# Designing a nanobody against a Hymenobacter RelE/ParE toxin

The target is a type II toxin-antitoxin system RelE/ParE family toxin from Hymenobacter.

Target sequence: MVQVRWTSGAPEELAQVRDYARQLSPKYAEQLIERLIERTDALVNFIRLGRIVPEYGDAAVRELLDGRYRIMYEIVSEERVDIIHIHSTAKPLPDRE

Starting nanobody, numbered sequentially along the chain: QVQLQESGGGLVQAGGSLRLSCAASGRISINYVMGWFRQAPGKEREFVAAVDWGGGTTYNADSVKGRFTISRDNAKNTVSLQMNSLKPEDTAVYYCAAGVGESYLAKTYFYWGQGTQVTVSS

The predicted pose of the binder on its target:
Amino acid sequence: MVQVRWTSGAPEELAQVRDYARQLSPKYAEQLIERLIERTDALVNFIRLGRIVPEYGDAAVRELLDGRYRIMYEIVSEERVDIIHIHSTAKPLPDRE
Amino acid sequence: QVQLQESGGGLVQAGGSLRLSCAASGRISINYVMGWFRQAPGKEREFVAAVDWGGGTTYNADSVKGRFTISRDNAKNTVSLQMNSLKPEDTAVYYCAAGVGESYLAKTYFYWGQGTQVTVSS
């Protein structure tokens, strides 16, 4: 079974996503965080599920997309992936559109 | 949506034991870390112990190593904390929490119980 780990940076970035989303709706923020964490569940079985991150051009650095959010991870080995970055695209849709 | 409820707190004499339990409702992601934190009056909340929900790896604060044992039951969605050899300095409100990332960092825990009081008298 592949081990999925969150680096110290990615959990803090996820907390920032939650705090920003809470300004819109606390309930939405909780649902969003739960959904983003759950998206990583599939990596236990399919480490190459995410696309290669275009900015890096490294086959070991990939991302899952969920709306405006990029869940970036690194394939450390065939038995381990690290979630390294949670990024909102340039504008969160509910706040800036 | 994850909701957490602690039970098992109470008053106990120094040297005694208590077992805390945390019932989780909703779906628990395999990638969550489930933990216990505590807060004594006038102090900041501190890490006690945690377990990876999926892999079962456990983590303990140095102050409780050898005395406290965290365990999980995935079928019942519960996390327990067996507390042995209790000392007056263990007196605190104990909180169950769920998050991701570093087990000891409270700020990366996104779901928290309401807390259960543990009082250790000498």

Every structure and binding effect described here is predicted by computation, not measured.

## Contacts around the target's Ile37 and Pro11

The first variant combines Y32V in the binder's CDR1 loop with V100E in CDR3. Tyr32 rests against the target's Ile37, while Val100 nestles among the target's Trp6, Pro11 and Ile37. The pair ranks far lower than the starting design, and no reliable bound structure emerges. Burying a charge among nonpolar groups is a likely cause, although either edit could contribute.

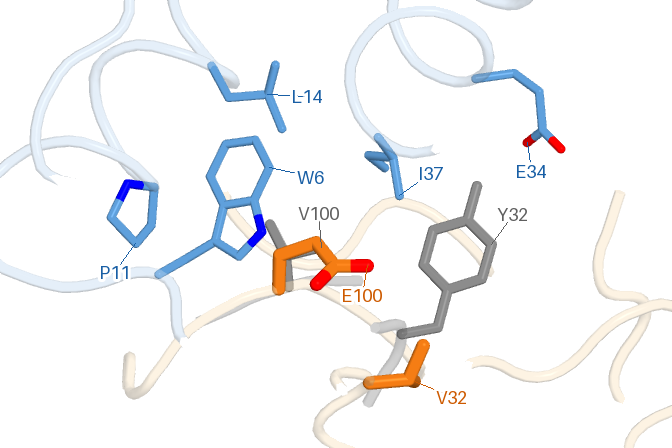
V100E and Y32V near the target's Trp6, Pro11 and Ile37, with old side chains in gray, new ones in orange and target residues in blue. Throughout, dashed lines are the polar contacts of just the one model drawn; the text follows the consensus of the predictions, so the two can differ.

V100N changes the same valine alone, to a neutral amide. It too is strongly disfavored by the calculation, again without a dependable pose. A polar group must shed water to enter this greasy patch, and probably gets little in return.

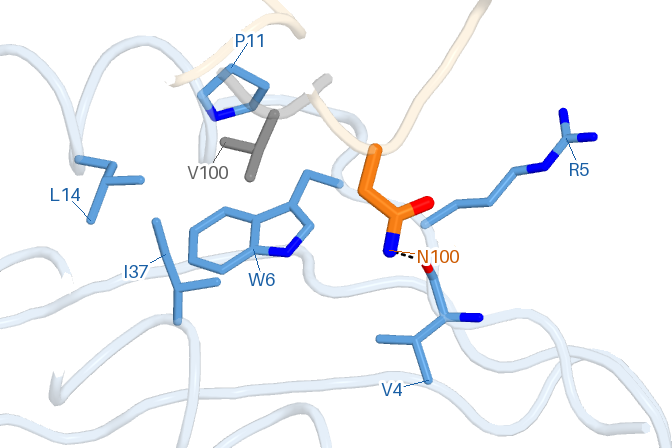
V100N beside the target's Trp6, Pro11, Leu14 and Ile37.

## CDR3 along the target's helices

Next come E102H and F110I. The binder's Glu102 has no consistent partner, whereas Phe110 lies across the target's Leu14, Ala15, Arg18 and Ile33. This variant ranks lower. His102 only grazes the target's Ser8, Pro11 and Glu12, and Ile110 keeps just Ile33. Losing the ring's broad coverage seems the likelier cost, but the edits are not tested separately.

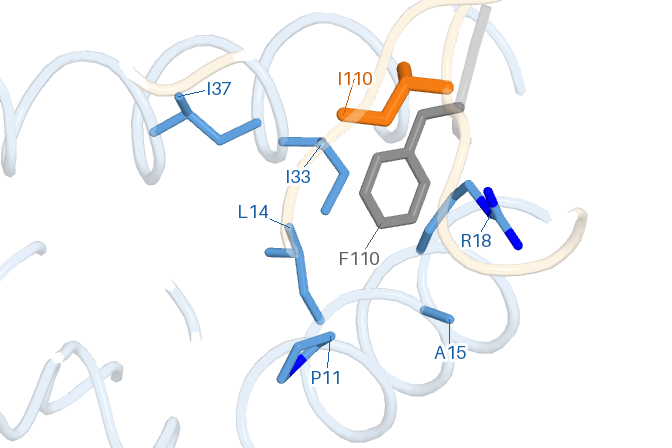
F110I among the target's Leu14, Ala15, Arg18 and Ile33.

Y111Q replaces a binder tyrosine that brushes the target's Ile33 and Glu34. The ranking is essentially unchanged. Gln111 makes similarly faint contact with the target's Glu30, suggesting that this edge position contributes little.

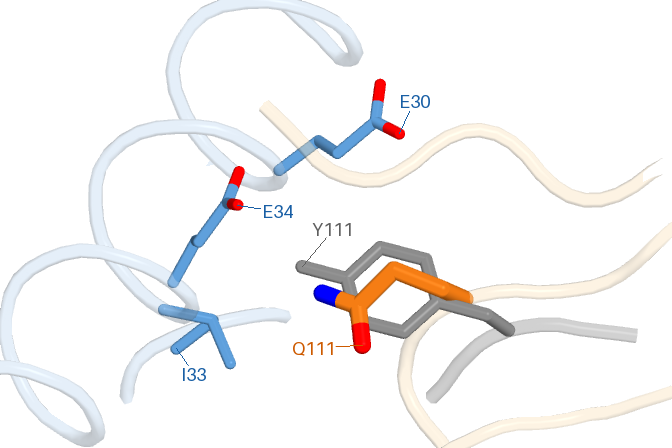
Y111Q near the target's Glu30, Ile33 and Glu34.

## CDR1 beside Ile37 and Asp41

I30L and Y32G arrive together. The binder's Ile30 skims the target's Met1, Asp41 and Val44, and Tyr32 leans on Ile37. The variant ranks about level with the starting design, which stays the working design. Leu30 just reaches Asp41, and Gly32 has no lasting contact. Unless the leucine compensates, the ring at 32 looks dispensable, which points back to V100E as the main problem in the first variant.

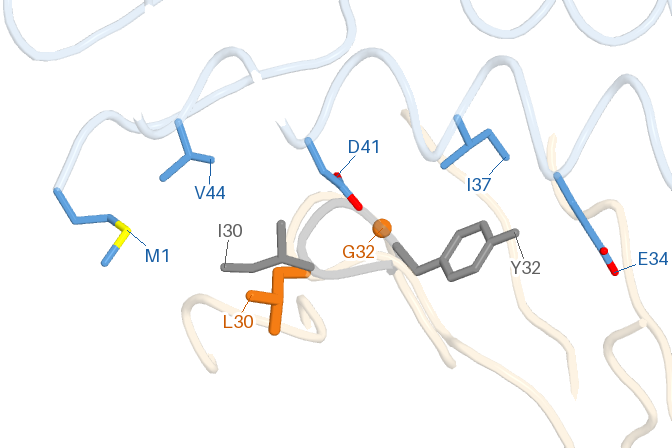
I30L and Y32G near the target's Met1, Ile37, Asp41 and Val44.

## Position 108 and Pro11

T108D puts an acid in place of the binder threonine that sits against the target's Pro11. The calculation disfavors it. Asp108 keeps only a trace of that contact. A carboxylate is probably a poor partner for proline's nonpolar ring, and the target's nearby Glu12 may repel it.

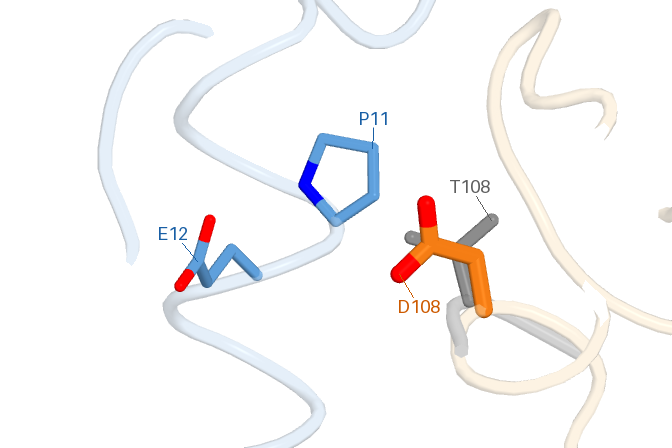
T108D beside the target's Pro11 and Glu12.

## Position 31 between strand and helix

The binder's Asn31 touches Val4 on a target strand and hydrogen bonds to Thr40 and Asp41 on a helix. With N31H, the ranking holds about steady. His31 preserves those interactions and also presses against Thr40 and Asp41. Its ring nitrogens appear to stand in for the amide without adding an advantage, so Asn31 stays.

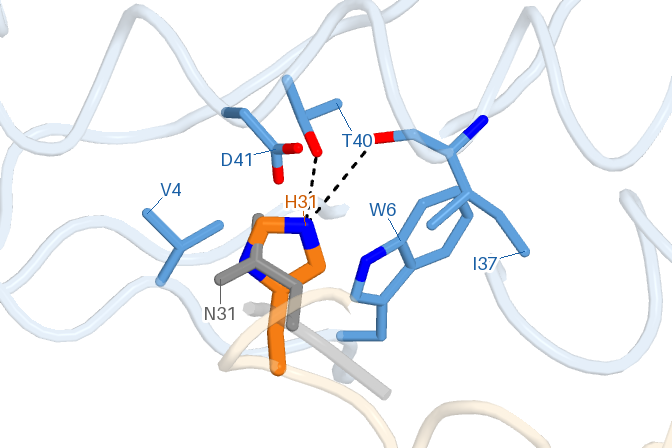
N31H among the target's Val4, Thr40 and Asp41.

## CDR3 from Trp6 to Asp19

K107R changes a binder lysine that lies against the target's Glu12 and forms a salt bridge with it. The variant ranks higher and becomes the working design. Arg107 keeps Glu12, touches Ala15, adds a salt bridge to Asp19 and makes a backbone hydrogen bond with the target's Arg18. Its longer reach and broad charged tip likely let it span the acids on this helix, outweighing the nearby positive charge of Arg18.

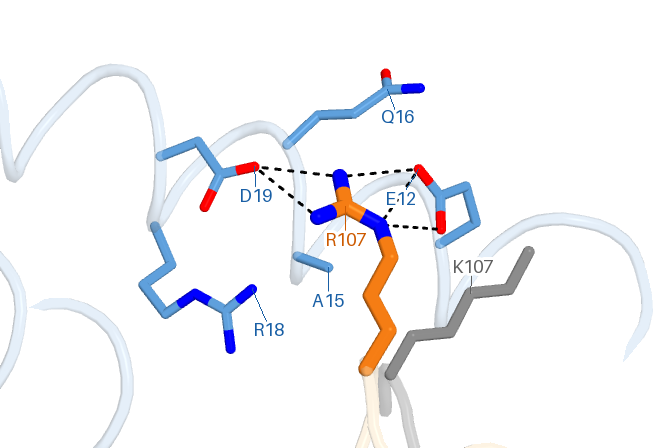
K107R along the target's Glu12, Ala15, Arg18 and Asp19.

On this background, T108V swaps the hydroxyl of the threonine on the target's Pro11 for a methyl group. It is neither favored nor disfavored, and is not kept. Val108 still meets Pro11, though the binder's Arg107 loses contact with Ala15. The branched shape these two side chains share may matter more than the hydroxyl.

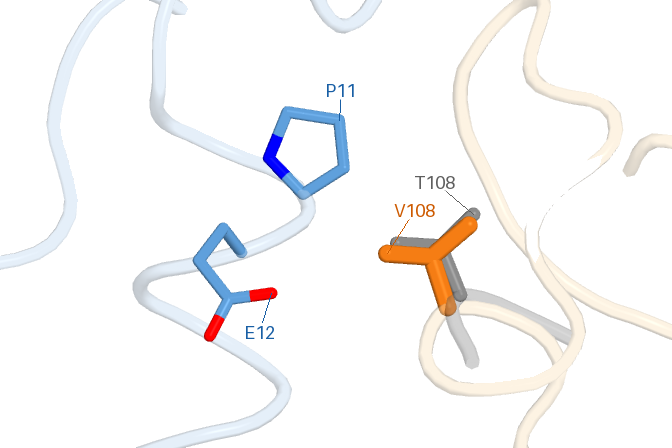
T108V next to the target's Pro11 and Glu12.

G101I adds a side chain where the binder's glycine lightly touches the target's Trp6 and Pro11. The variant ranks far below the working design, and the calculation cannot settle on a bound pose. There may be no room for isoleucine, or the loop may need a backbone shape that glycine adopts more easily.

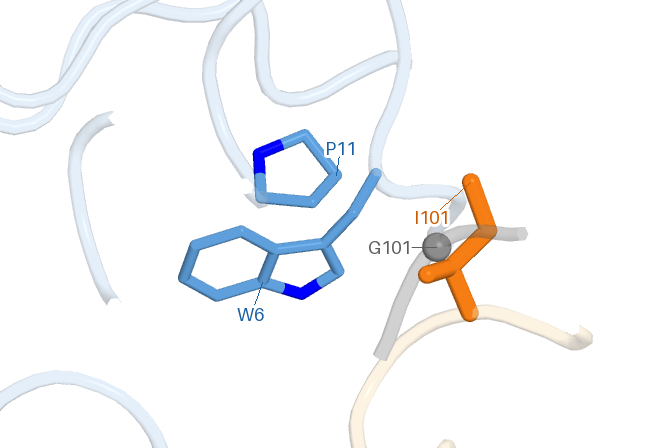
G101I near the target's Trp6 and Pro11.

## CDR1 and CDR3 together

N31T is paired with F110W. In the working design, Asn31 contacts the target's Val4, and Phe110 covers Leu14, Ala15, Arg18 and Ile33. The combination is heavily disfavored. Thr31 touches Val4 and Thr40 and hydrogen bonds to Trp6, but Trp110 retains only Leu14 and Arg18. The binder's Tyr111 gains a hydrogen bond to the target's Glu34, while Arg107 pulls away from Ala15 and Arg18. The larger ring may be displacing CDR3, though a cost from Thr31 cannot be excluded.

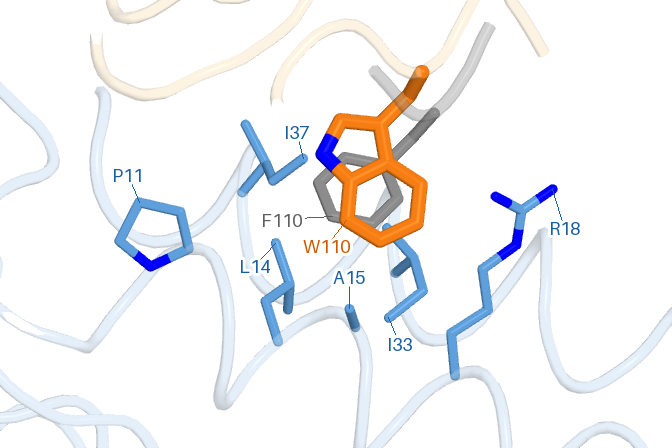
F110W among the target's Leu14, Ala15, Arg18 and Ile33.

Y32F and V100L revisit the tyrosine on the target's Ile37 and the valine against Trp6, Pro11 and Ile37. The calculation favors this variant, and both edits join Arg107 in the working design. Phe32 stays on Ile37, and Leu100 contacts Trp6 and Ile37 but not Pro11. Elsewhere, the binder's Gln1 gains contact with Glu34 and Arg107 loses Ala15. These contacts do not clearly explain the gain. A more hydrophobic cover over Ile37 is plausible, but neither edit can be credited alone.

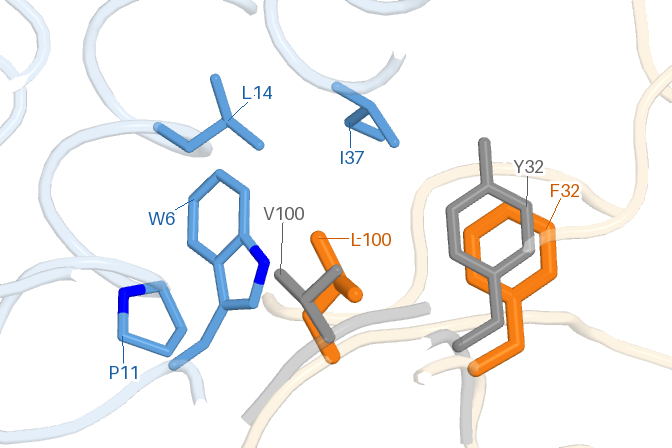
V100L and Y32F around the target's Trp6, Pro11 and Ile37.

N31Q lengthens the binder's amide side chain by one carbon. At this stage Asn31 lies against the target's Val4 and hydrogen bonds to its backbone. The variant ranks higher, so Gln31 is carried forward. It stays against Val4 and hydrogen bonds to Trp6, Thr40 and Asp41. The extra length probably lets it link the strand and the helix at once.

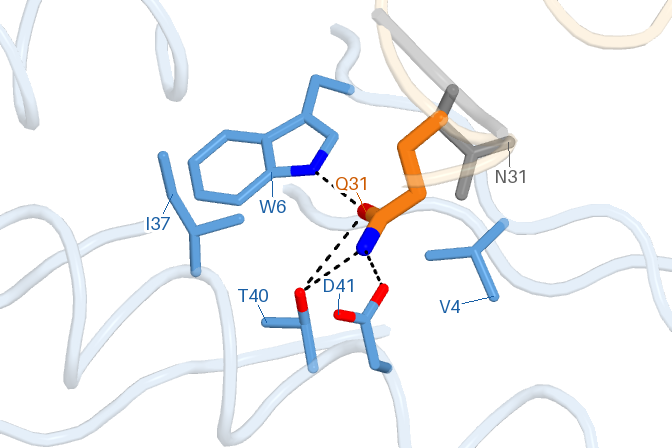
N31Q among the target's Val4, Trp6, Thr40 and Asp41.

T108V is now tried in the updated working design, where Thr108 still rests on the target's Pro11. Once more the ranking hardly moves, and threonine stays. Val108 holds the same contact, and a new salt bridge between the binder's Glu102 and the target's Arg5 brings no evident benefit.

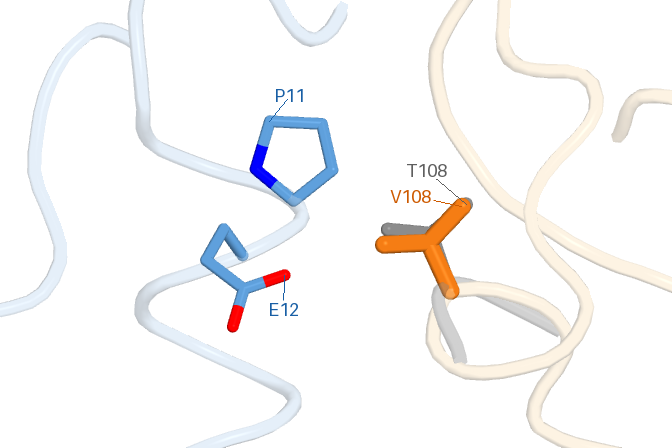
T108V against the target's Pro11, with Glu12 nearby.

## CDR1 and CDR2

Q31R offers a positive charge near the target's Asp41, replacing the glutamine that touches Val4 and bonds to Trp6, Thr40 and Asp41. It ranks lower. Arg31 keeps Val4 but loses the hydrogen bonds and forms no salt bridge to Asp41. New contacts from the binder's Trp53 to Gln3 and Glu102 to Arg5 do not make up the difference. Arginine is probably too long to place its tip where the amide sat.

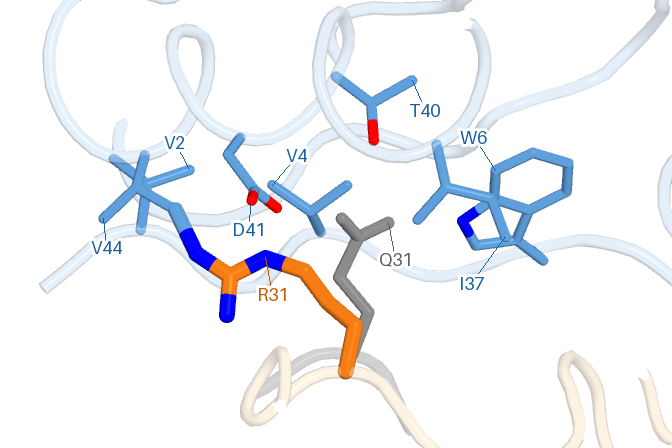
Q31R near the target's Val4, Trp6, Thr40 and Asp41.

G55T alters a CDR2 glycine with no regular target contact. The calculation strongly disfavors it. Thr55 also finds no steady partner, yet the binder adopts a different pose. Direct contacts cannot explain this, though a branched residue may distort a loop that relies on glycine.

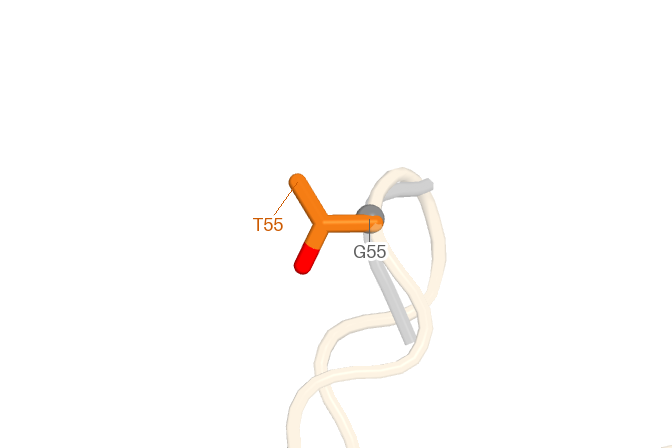
G55T, with the old binder laid onto the new pose and no target residue close enough to draw.

Q31W puts a large aromatic ring in place of the glutamine that meets the target's Val4, Trp6, Thr40 and Asp41. This variant ranks much lower. Trp31 touches all of those residues and Val44 as well, but hydrogen bonds to none. It likely covers polar groups without satisfying them, a cost that wider contact does not repay.

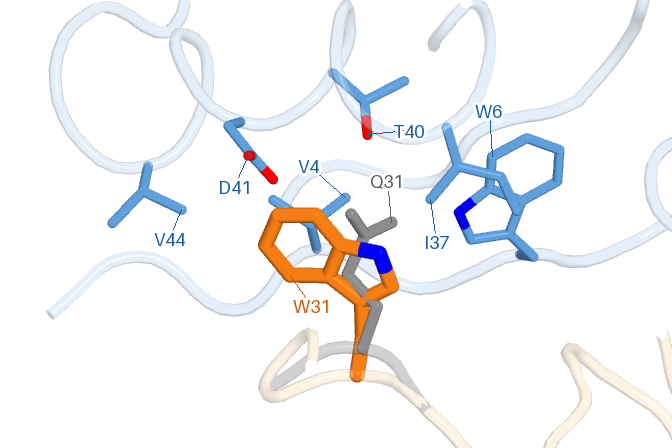
Q31W among the target's Val4, Trp6, Thr40, Asp41 and Val44.

## What this target wants from a binder

The best design carries N31Q, Y32F, V100L and K107R. It ranks far higher than the start, and its interface is predicted with confidence.

Final sequence: QVQLQESGGGLVQAGGSLRLSCAASGRISIQFVMGWFRQAPGKEREFVAAVDWGGGTTYNADSVKGRFTISRDNAKNTVSLQMNSLKPEDTAVYYCAAGLGESYLARTYFYWGQGTQVTVSS

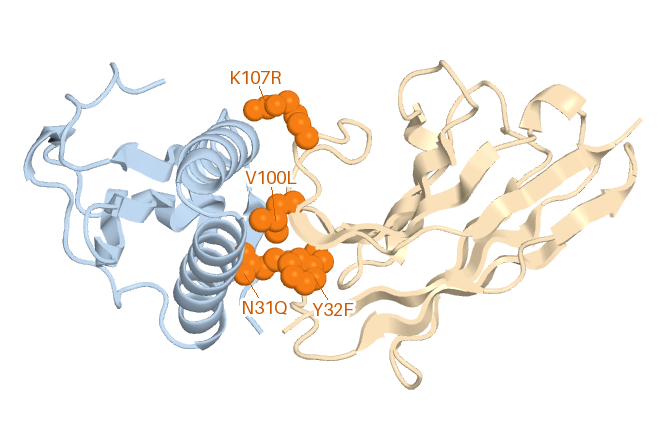
The final complex, with the target in pale blue, the binder in pale orange and side chains that differ from the start as orange spheres.

The predictions favor a nonpolar center. Binder position 100 needs a hydrophobic side chain against the target's Trp6 and Ile37, and leucine there does best in combination with Phe32, although position 32 appears forgiving. Phe110 covers the target's Leu14, Ala15, Arg18 and Ile33, and both variants that replace it rank lower, each alongside another edit. Threonine or valine at 108 suits the target's Pro11.

Around that center, they favor polar side chains of the right reach: glutamine at 31 for the target's Trp6, Thr40 and Asp41, and arginine at 107 for Glu12 and Asp19. The binder's Arg27 forms salt bridges with Glu38 and Asp41, and its Ser29 hydrogen bonds to Asp41, but neither is tested by an edit.

The predictions argue against polar residues at 100, an acid at 108, and arginine or tryptophan at 31. They also favor keeping the binder's Gly55 and Gly101, where branched replacements are heavily penalized even though the glycines make little or no contact.